# Nanobody variants against a 2'-5' RNA ligase family protein

The target, a 2'-5' RNA ligase family protein from Chitinophagaceae: MSSILIVTLEMEEVYQRHFTDLRGKYFPAHANYLDAHITLFHHLPAGESEITTALEKAAQRKPVTLKVAGIVHFGNGVAYRLESEELQLLHVSLQQAFEPWLIRQDKQTLRPHITVQNKVTNFKAQQLHEALSQDFTPFDIKTTGLKTWRYLHGPWKAEKMFPFITL

The starting nanobody (VHH): EVQLVESGGGVVQPGRSLRLSCAASGFTFSDYAMHWVRQAPGKGLEWIGNIDTGGEAYYNPSLKSLVTISRDDSTNTLYLQMNSLRAEDTAIYYCARESLRSDDPGFFDTWGKGTLVTVSS

Modelled complex:
Amino acid sequence: MSSILIVTLEMEEVYQRHFTDLRGKYFPAHANYLDAHITLFHHLPAGESEITTALEKAAQRKPVTLKVAGIVHFGNGVAYRLESEELQLLHVSLQQAFEPWLIRQDKQTLRPHITVQNKVTNFKAQQLHEALSQDFTPFDIKTTGLKTWRYLHGPWKAEKMFPFITL
Amino acid sequence: EVQLVESGGGVVQPGRSLRLSCAASGFTFSDYAMHWVRQAPGKGLEWIGNIDTGGEAYYNPSLKSLVTISRDDSTNTLYLQMNSLRAEDTAIYYCARESLRSDDPGFFDTWGKGTLVTVSS
Repeated sequence: MSSILIVTLEMEEVYQRHFTDLRGKYFPAHANYLDAHITLFHHLPAGESEITTALEKAAQRKPVTLKVAGIVHFGNGVAYRLESEELQLLHVSLQQAFEPWLIRQDKQTLRPHITVQNKVTNFKAQQLHEALSQDFTPFDIKTTGLKTWRYLHGPWKAEKMFPFITL
Repeated sequence: EVQLVESGGGVVQPGRSLRLSCAASGFTFSDYAMHWVRQAPGKGLEWIGNIDTGGEAYYNPSLKSLVTISRDDSTNTLYLQMNSLRAEDTAIYYCARESLRSDDPGFFDTWGKGTLVTVSS
């Protein structure tokens, strides 16, 4: 069976550290294999040169800015909700390029987020959602590029970074 | 092989109730959170809610008191009770198994074939 490729949007290190620290605090330790991330595509075939070529081309742009707009409860977990019209347009262009390989869930309109808790009870997720929402104020984060990962049935192995163009 | 099979769909009049079932096989059902998702004609997927391994459900706020999700681990069956059905509830209804991937609370690794619910006079 071919390996599964995951595509993420990469954020600047200060935000990467911030959300990874939150993940370390709230995510059950036995289930926490990953640093914080923003998933764009969950399931693509590994080893398709057309996918990497499309990502190289898509990365030839100025960095996307995201608004961290709120906190959402996903039933078994909690995430920060992101908003960006630039990201939505980028994602649609990649969906068009990846159309032959998209799974059902990757065909949907992107709901970008940064997960800080998963694999807990609905009650525990509700408690965290309430706690984080009390003092939440929206803020912007900056991004650095696109990244591919190989899914290893738990952990992810970084494969290739596609940096945005910075001036 | 992992399978999810929905049943109980059909044509129903507005204001009526309907209960959907999802039969699971090929895995330890009690180890997984389970979800219901629907897709109305011409629309994207809409998450309805989930039920965790302890039997606690959480619902999409926009669908709040219209639905109830339950599970019976002894028969490997997931249920969706829908009440006061309206024309906008016309959709294909899918059950989905939550991935054990720790990175994505909303990623489902197995989907059923779907069951069509049509709410029509």

The binder's CDR3 lay across a site lined by target H37, H42, F74, T115, N118 and K119. CDR2 met target H73, G75 and N122, while the framework leaned on target R104, Q105 and Q108. Numbering runs sequentially along each chain, with no antibody scheme.

All structures and outcomes here are computed predictions, untested by experiment. Each round was compared with the baseline, the best design up to that point.

## Round 1: Y58V+D104H

Binder Y58, in CDR2, rested against target H73, G75 and N122, and binder D104, in CDR3, hydrogen-bonded to target H42. The predicted consequence of Y58V+D104H was weakened binding. The variant could not be placed reliably on the target, so the cost may have come from the lost ring, the lost carboxylate or both.

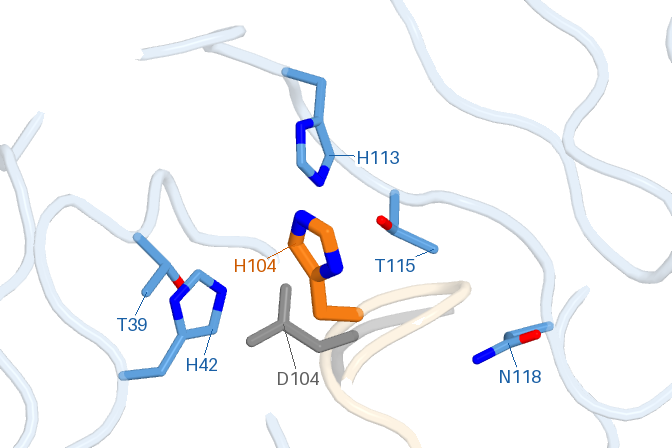
D104H among target H42, H113 and N118, with the old side chain gray, the new one orange and target residues blue. Throughout, dashed lines are the polar contacts of just the one model drawn; the text goes by what most predictions agree on, which may be fewer bonds.

## Round 2: Y58H+D103Y

This round gave binder Y58 a smaller ring and replaced CDR3's D103, which touched target L34, H37 and W156. Introduced into the binder, Y58H+D103Y gave a lower computed affinity. No dependable pose emerged. Histidine may have covered too little surface, or tyrosine may have crowded a spot that suited aspartate.

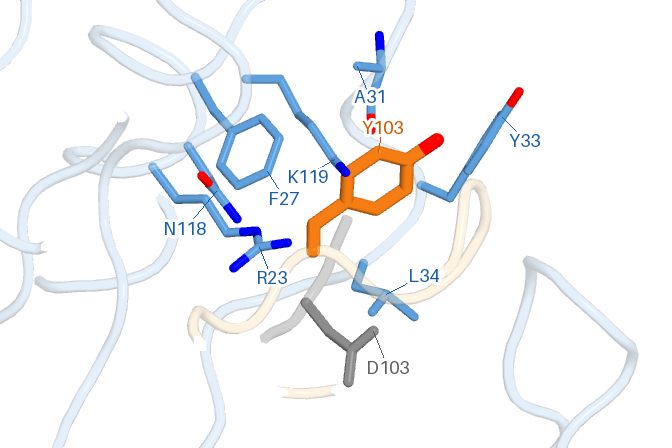
D103Y with target R23, F27, Y33 and L34.

## Round 3: L100D+P105Q

In CDR3, L100 only grazed target K119, while P105 sat against target F74, T115 and N118. With L100D+P105Q, the binder's engagement with the target was predicted to be enhanced, and this variant became the baseline.

D100 still hardly reached target K119. Binder Q105 lay against target F74, G77 and T115, and binder D103 lost its packing with target H37. Trading a little-used leucine for an acid near a lysine may have helped electrostatically, but neither edit was tested alone.

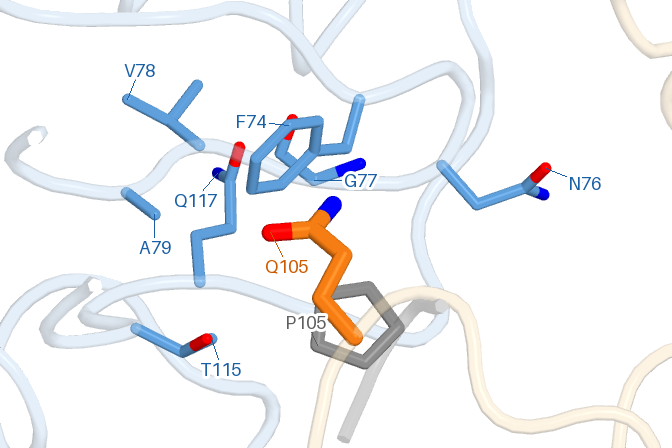
P105Q with target F74, G77 and T115.

## Round 4: G106N

Binder G106, in CDR3, offered only a backbone hydrogen bond to target Q105. The modelled consequence of G106N was strengthened binding, and the edit was carried forward. Asparagine kept that bond and added contact with target F74, probably filling space beside the ring that glycine had left empty.

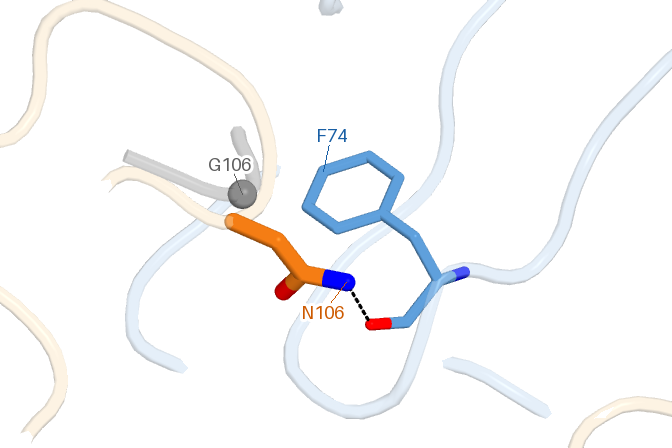
G106N beside target F74.

## Round 5: D104G+F108Y

Binder D104 now hydrogen-bonded to target H42 and H113 and, through its backbone, to N118. Farther along CDR3, the backbone of F108 bonded to target Q105. D104G+F108Y gave a predicted affinity that was severely compromised, and no trustworthy complex. Removing a carboxylate held by histidines is a plausible cause, though the added hydroxyl at 108 may have contributed.

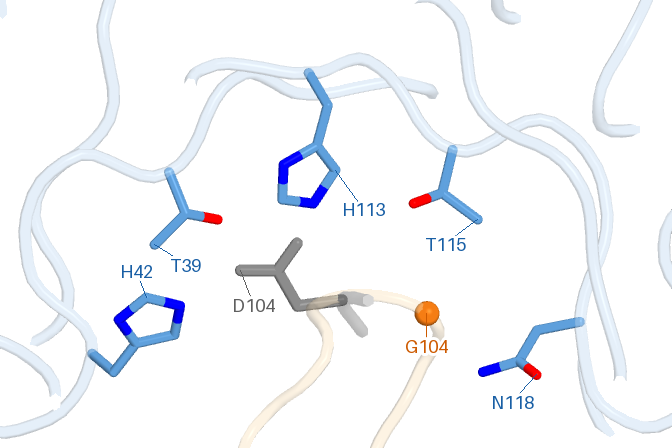
D104G with target H42, H113 and N118.

## Round 6: A33K+Q105F

Binder A33, in CDR1, skimmed target N76. Binder Q105 touched target F74 and hydrogen-bonded to H113. Once the binder took on A33K+Q105F, its expected engagement was greatly impaired. The bound position was uncertain, but both edits added bulk, which either spot may have lacked room for.

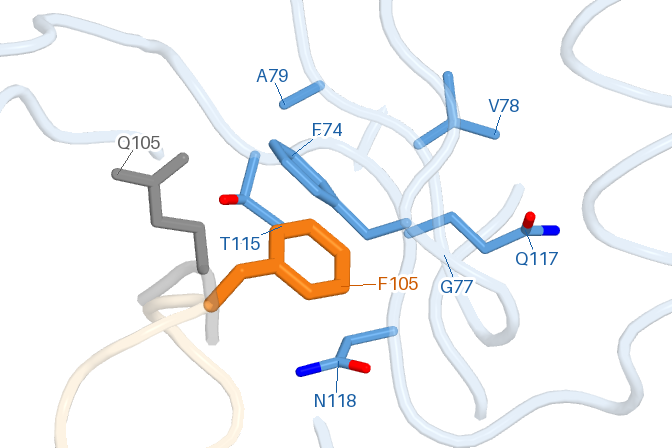
Binder Q105F with target F74, G77, T115 and N118.

## Round 7: Y58Q+N106F

Binder Y58 still covered target H73, G75 and N122, and binder N106 met target F74 and Q105. The computed consequence of Y58Q+N106F was much weaker binding, with no reliable pose to inspect. Glutamine gave up a flat packing surface, and phenylalanine may have been too large at 106. Their effects could not be separated.

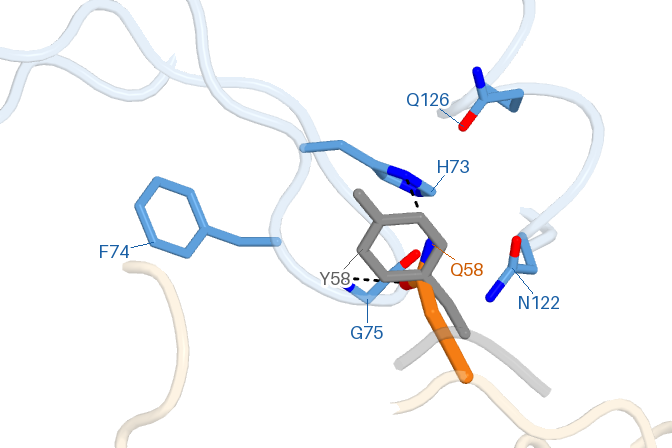
Y58Q with target H73, G75, N122 and Q126.

## Round 8: D52T+R101F

In CDR2, D52 hydrogen-bonded to the backbone of target N122. In CDR3, R101 bonded to the backbone of target H42, lay against Y151 and used its own backbone to bond to K119. Together, D52T+R101F gave a far lower predicted affinity. The variant found no convincing placement. Phenylalanine cannot donate arginine's side-chain hydrogen bond, which may explain part of the loss.

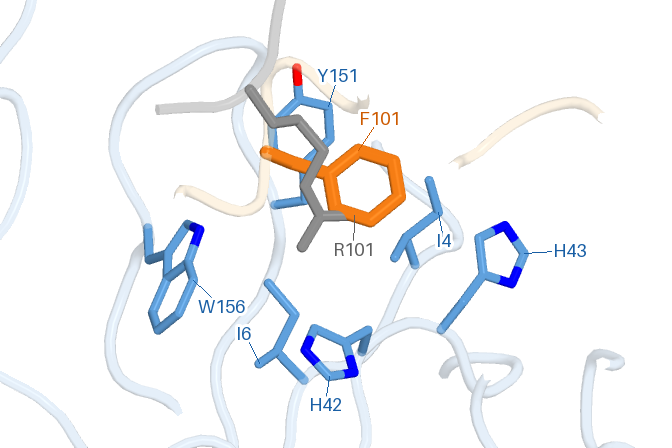
R101F with target I6, H42 and Y151.

## Round 9: R101K+F107P

Here binder R101, the partner of target H42 and Y151, kept its charge as lysine, while CDR3's F107, nestled against target H42 and I103, became proline. With R101K+F107P, engagement was predicted to be badly impaired. New contacts could not be assigned with confidence. Lysine's shorter reach, the missing ring or proline's backbone constraint could each have been responsible.

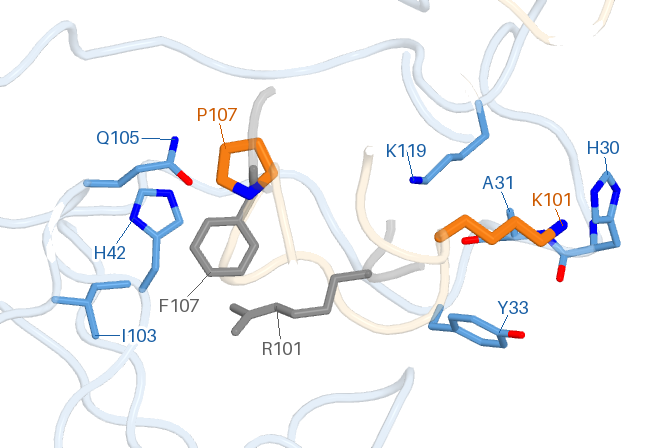
R101K+F107P laid onto the baseline's pose, with target H42, I103, Q105 and K119.

## Round 10: R101L

This edit alone removed the binder arginine that linked the backbone of target H42 with Y151. The predicted consequence of R101L was sharply weakened binding.

Leucine still touched target Y151, but the hydrogen bonds to H42 and K119 disappeared. Neighbouring binder S102 lost its contact with target F27 and its bond to A31. Gains elsewhere, including a salt bridge from binder D103 to target R23, did not compensate. Arginine's polar tip therefore seemed to position the loop in a way that hydrophobic contact could not.

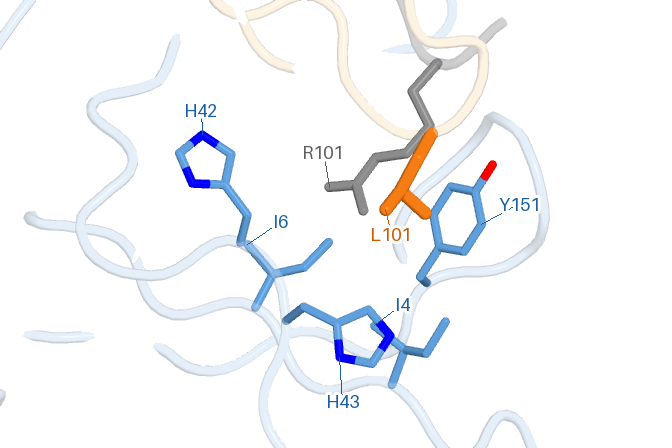
R101L with target I4, I6, H42 and Y151.

## Round 11: A33K+R101L

The same replacement of binder R101, which held target H42, K119 and Y151, was paired with lysine at binder A33, on the fringe of target N76. A33K+R101L gave a modelled affinity that was heavily compromised. No pose was credible, and round 10 suggested that losing the arginine was enough to account for the drop.

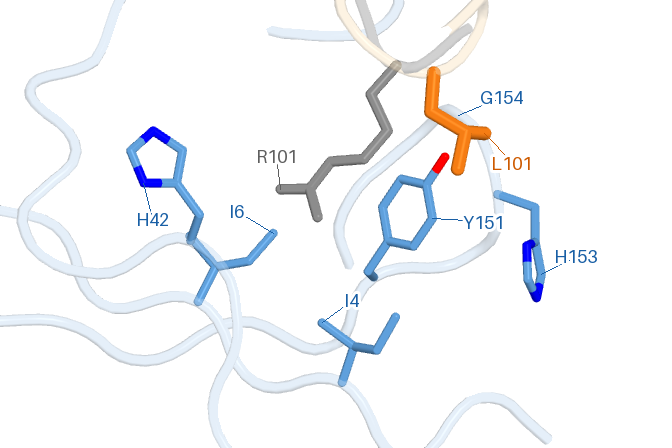
R101L laid onto the baseline's pose, with target I6, H42, Y151 and H153.

## Round 12: D52S+D104Y

Both binder aspartates made hydrogen bonds, D52 to the backbone of target N122 and D104 to target H42 and H113. With D52S+D104Y, the binder was expected to engage far more poorly, and its placement was unresolved. Histidine, glycine and tyrosine at 104 had now all accompanied losses, suggesting a need for a small acid, although each came with a second edit.

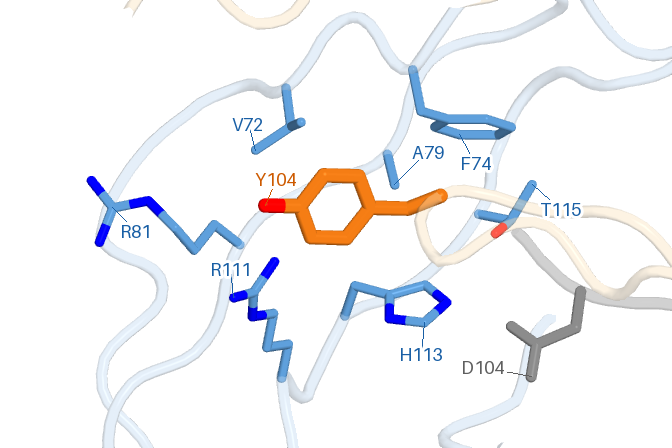
D104Y laid onto the baseline's pose, with target F74, R111, H113 and T115.

## Round 13: E56R

Binder E56, in CDR2, reached target N122 through a backbone hydrogen bond. The computed consequence of reversing its charge with E56R was weakened binding. Arginine retained the bond and added packing against target N122 and F123, so the contacts did not explain the result.

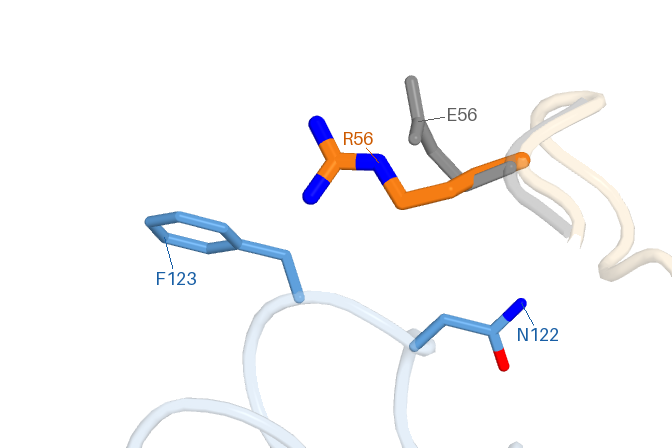
E56R beside target N122 and F123.

## Round 14: Y58W

This edit enlarged the binder ring that lay over target H73, G75 and N122. Introduced into the binder, Y58W gave an improved predicted affinity and joined the baseline.

Tryptophan stayed on target H73 and G75, reached Q126 and hydrogen-bonded to the backbone of H73. Other contacts adjusted: binder D52 gained target T121, for example, while binder N50 lost a bond to target N122. A broad aromatic face probably suited this patch, where target G75 leaves the backbone accessible. That reading also fitted the paired losses with valine, histidine and glutamine.

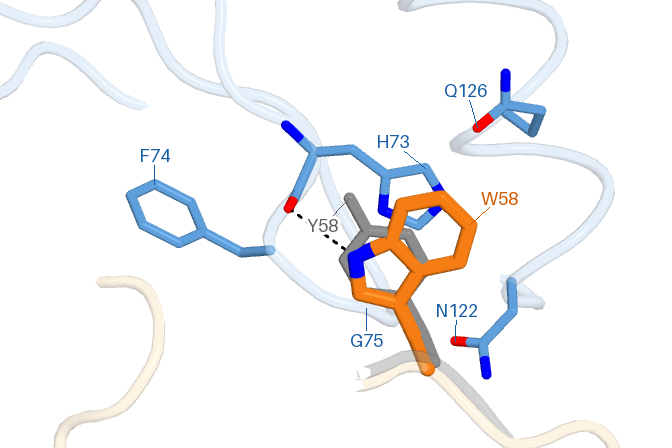
Y58W with target H73, G75, N122 and Q126.

## Round 15: F107P

Binder F107, whose ring pressed against target H42 and I103, was now replaced on its own. With F107P, modelled engagement was greatly impaired.

Proline touched target F74 instead, and the whole binder shifted. Framework L45 lost target R104 and Q108, while binder V2 and W47 picked up other contacts. The phenylalanine likely helped fix the binder's orientation, though proline may also have distorted the loop.

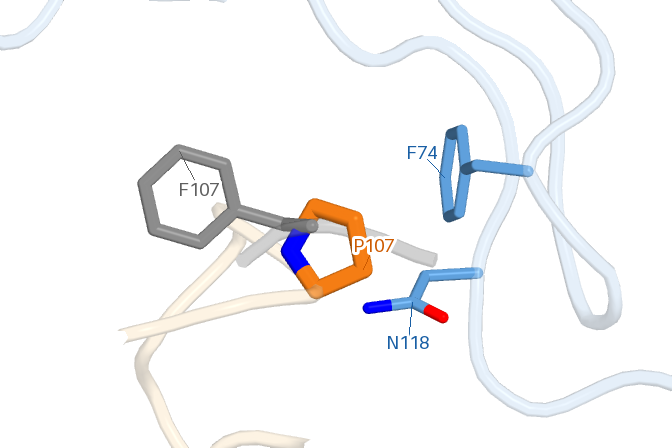
F107P with target F74 and N118, the old binder laid onto the new pose.

## Round 16: Q105P+N106I

In the current baseline, binder Q105 touched target F74, and binder N106 showed only its backbone bond to target Q105. The predicted consequence of Q105P+N106I was strengthened binding, and both edits were kept.

Proline, the starting residue, again met target F74, T115 and N118. Isoleucine preserved the backbone bond and fitted against target F74 and H113. Compact nonpolar side chains seemed to suit the surface around target F74, although neither edit could be credited separately.

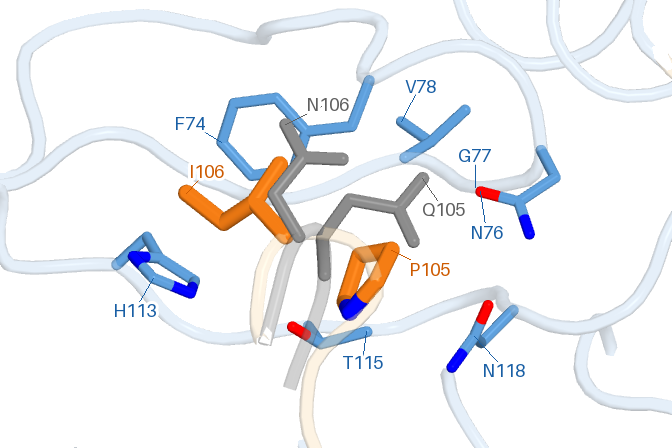
Binder Q105P+N106I with target F74, H113, T115 and N118.

## Round 17: S102W

Binder S102, in CDR3, was tucked against target F27, A31 and K119, with hydrogen bonds to the backbone of A31 and from its own backbone to N118. S102W gave a computed affinity that was severely compromised.

Tryptophan lay against target I6 and H42 instead, with a backbone bond to K119. Binder R101 and D103 lost their bonds to target H42 and H37, respectively. The ring was probably too large for serine's niche and disturbed its neighbours by settling elsewhere.

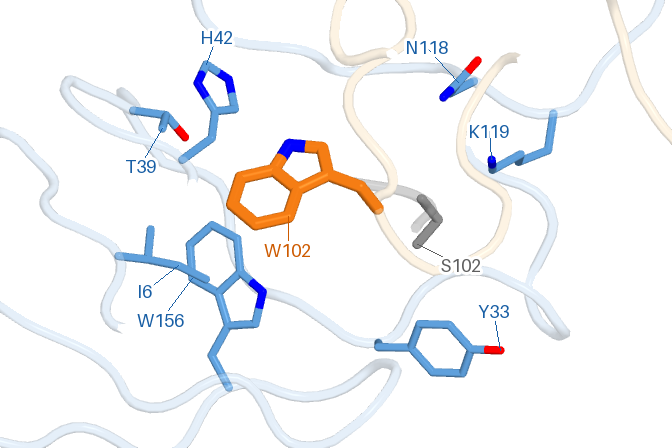
S102W with target I6, H42, N118 and K119.

## Round 18: D100E+D103T

Binder D100 only brushed target K119, while binder D103 touched target W156 and made a backbone bond to H37. With D100E+D103T, engagement was predicted to be much poorer.

E100 remained marginal, and T103 exchanged the aspartate's contacts for target L34. In CDR2, N50 and D52 also lost contacts around target G75 and N122. The edit at 103 looked the likelier cause, but it was not isolated.

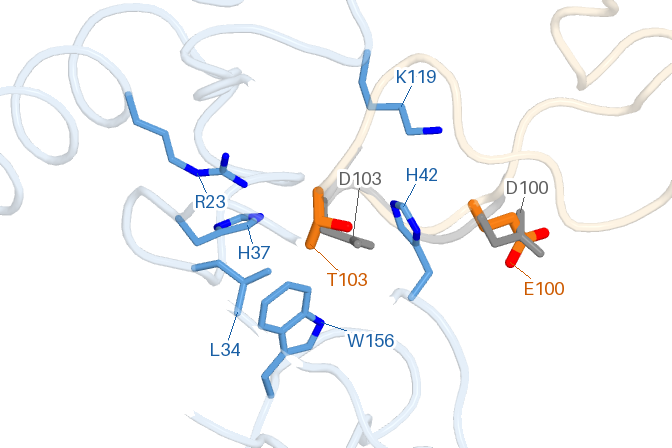
D100E+D103T with target L34, H37, K119 and W156.

## The best design: Y58W+L100D+G106I

The round 16 variant ranked highest and was predicted to bind far better than the start. Position 105 had returned to proline, leaving Y58W+L100D+G106I as the net change.

Its sequence: EVQLVESGGGVVQPGRSLRLSCAASGFTFSDYAMHWVRQAPGKGLEWIGNIDTGGEAWYNPSLKSLVTISRDDSTNTLYLQMNSLRAEDTAIYYCARESDRSDDPIFFDTWGKGTLVTVSS

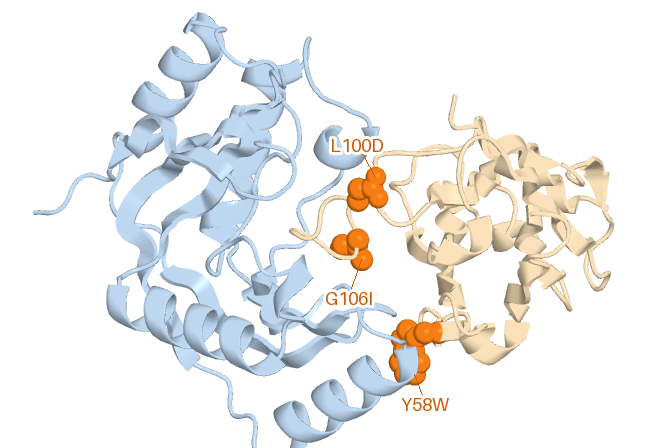
The whole final complex, target pale blue and binder pale orange, with the Y58W, L100D and G106I side chains as orange spheres.

## What this target wants from a binder

The predictions favored an interface carried by CDR3. Single edits gave the clearest support to binder R101, bonding to the backbone of target H42; a small S102, beside target F27 and A31; and an aromatic F107, against target H42 and I103. Paired edits suggested keeping binder D103 near target H37 and W156, and binder D104 between target H42 and H113. Binder D100 was retained, but its own contribution remained uncertain.

Around target H73, F74 and G75, the models favored fuller packing: tryptophan at binder 58 and a medium-sized side chain at 106, best as isoleucine next to P105. Binder N50, D52 and E56 held target N122, while framework L45, Y94 and W111 rested on target R104.

The predictions disfavored leucine at binder 101, a bulky ring at 102, proline at 107 and arginine at 56. Less directly, they also argued against shrinking residue 58 or replacing the aspartates at 52, 103 and 104.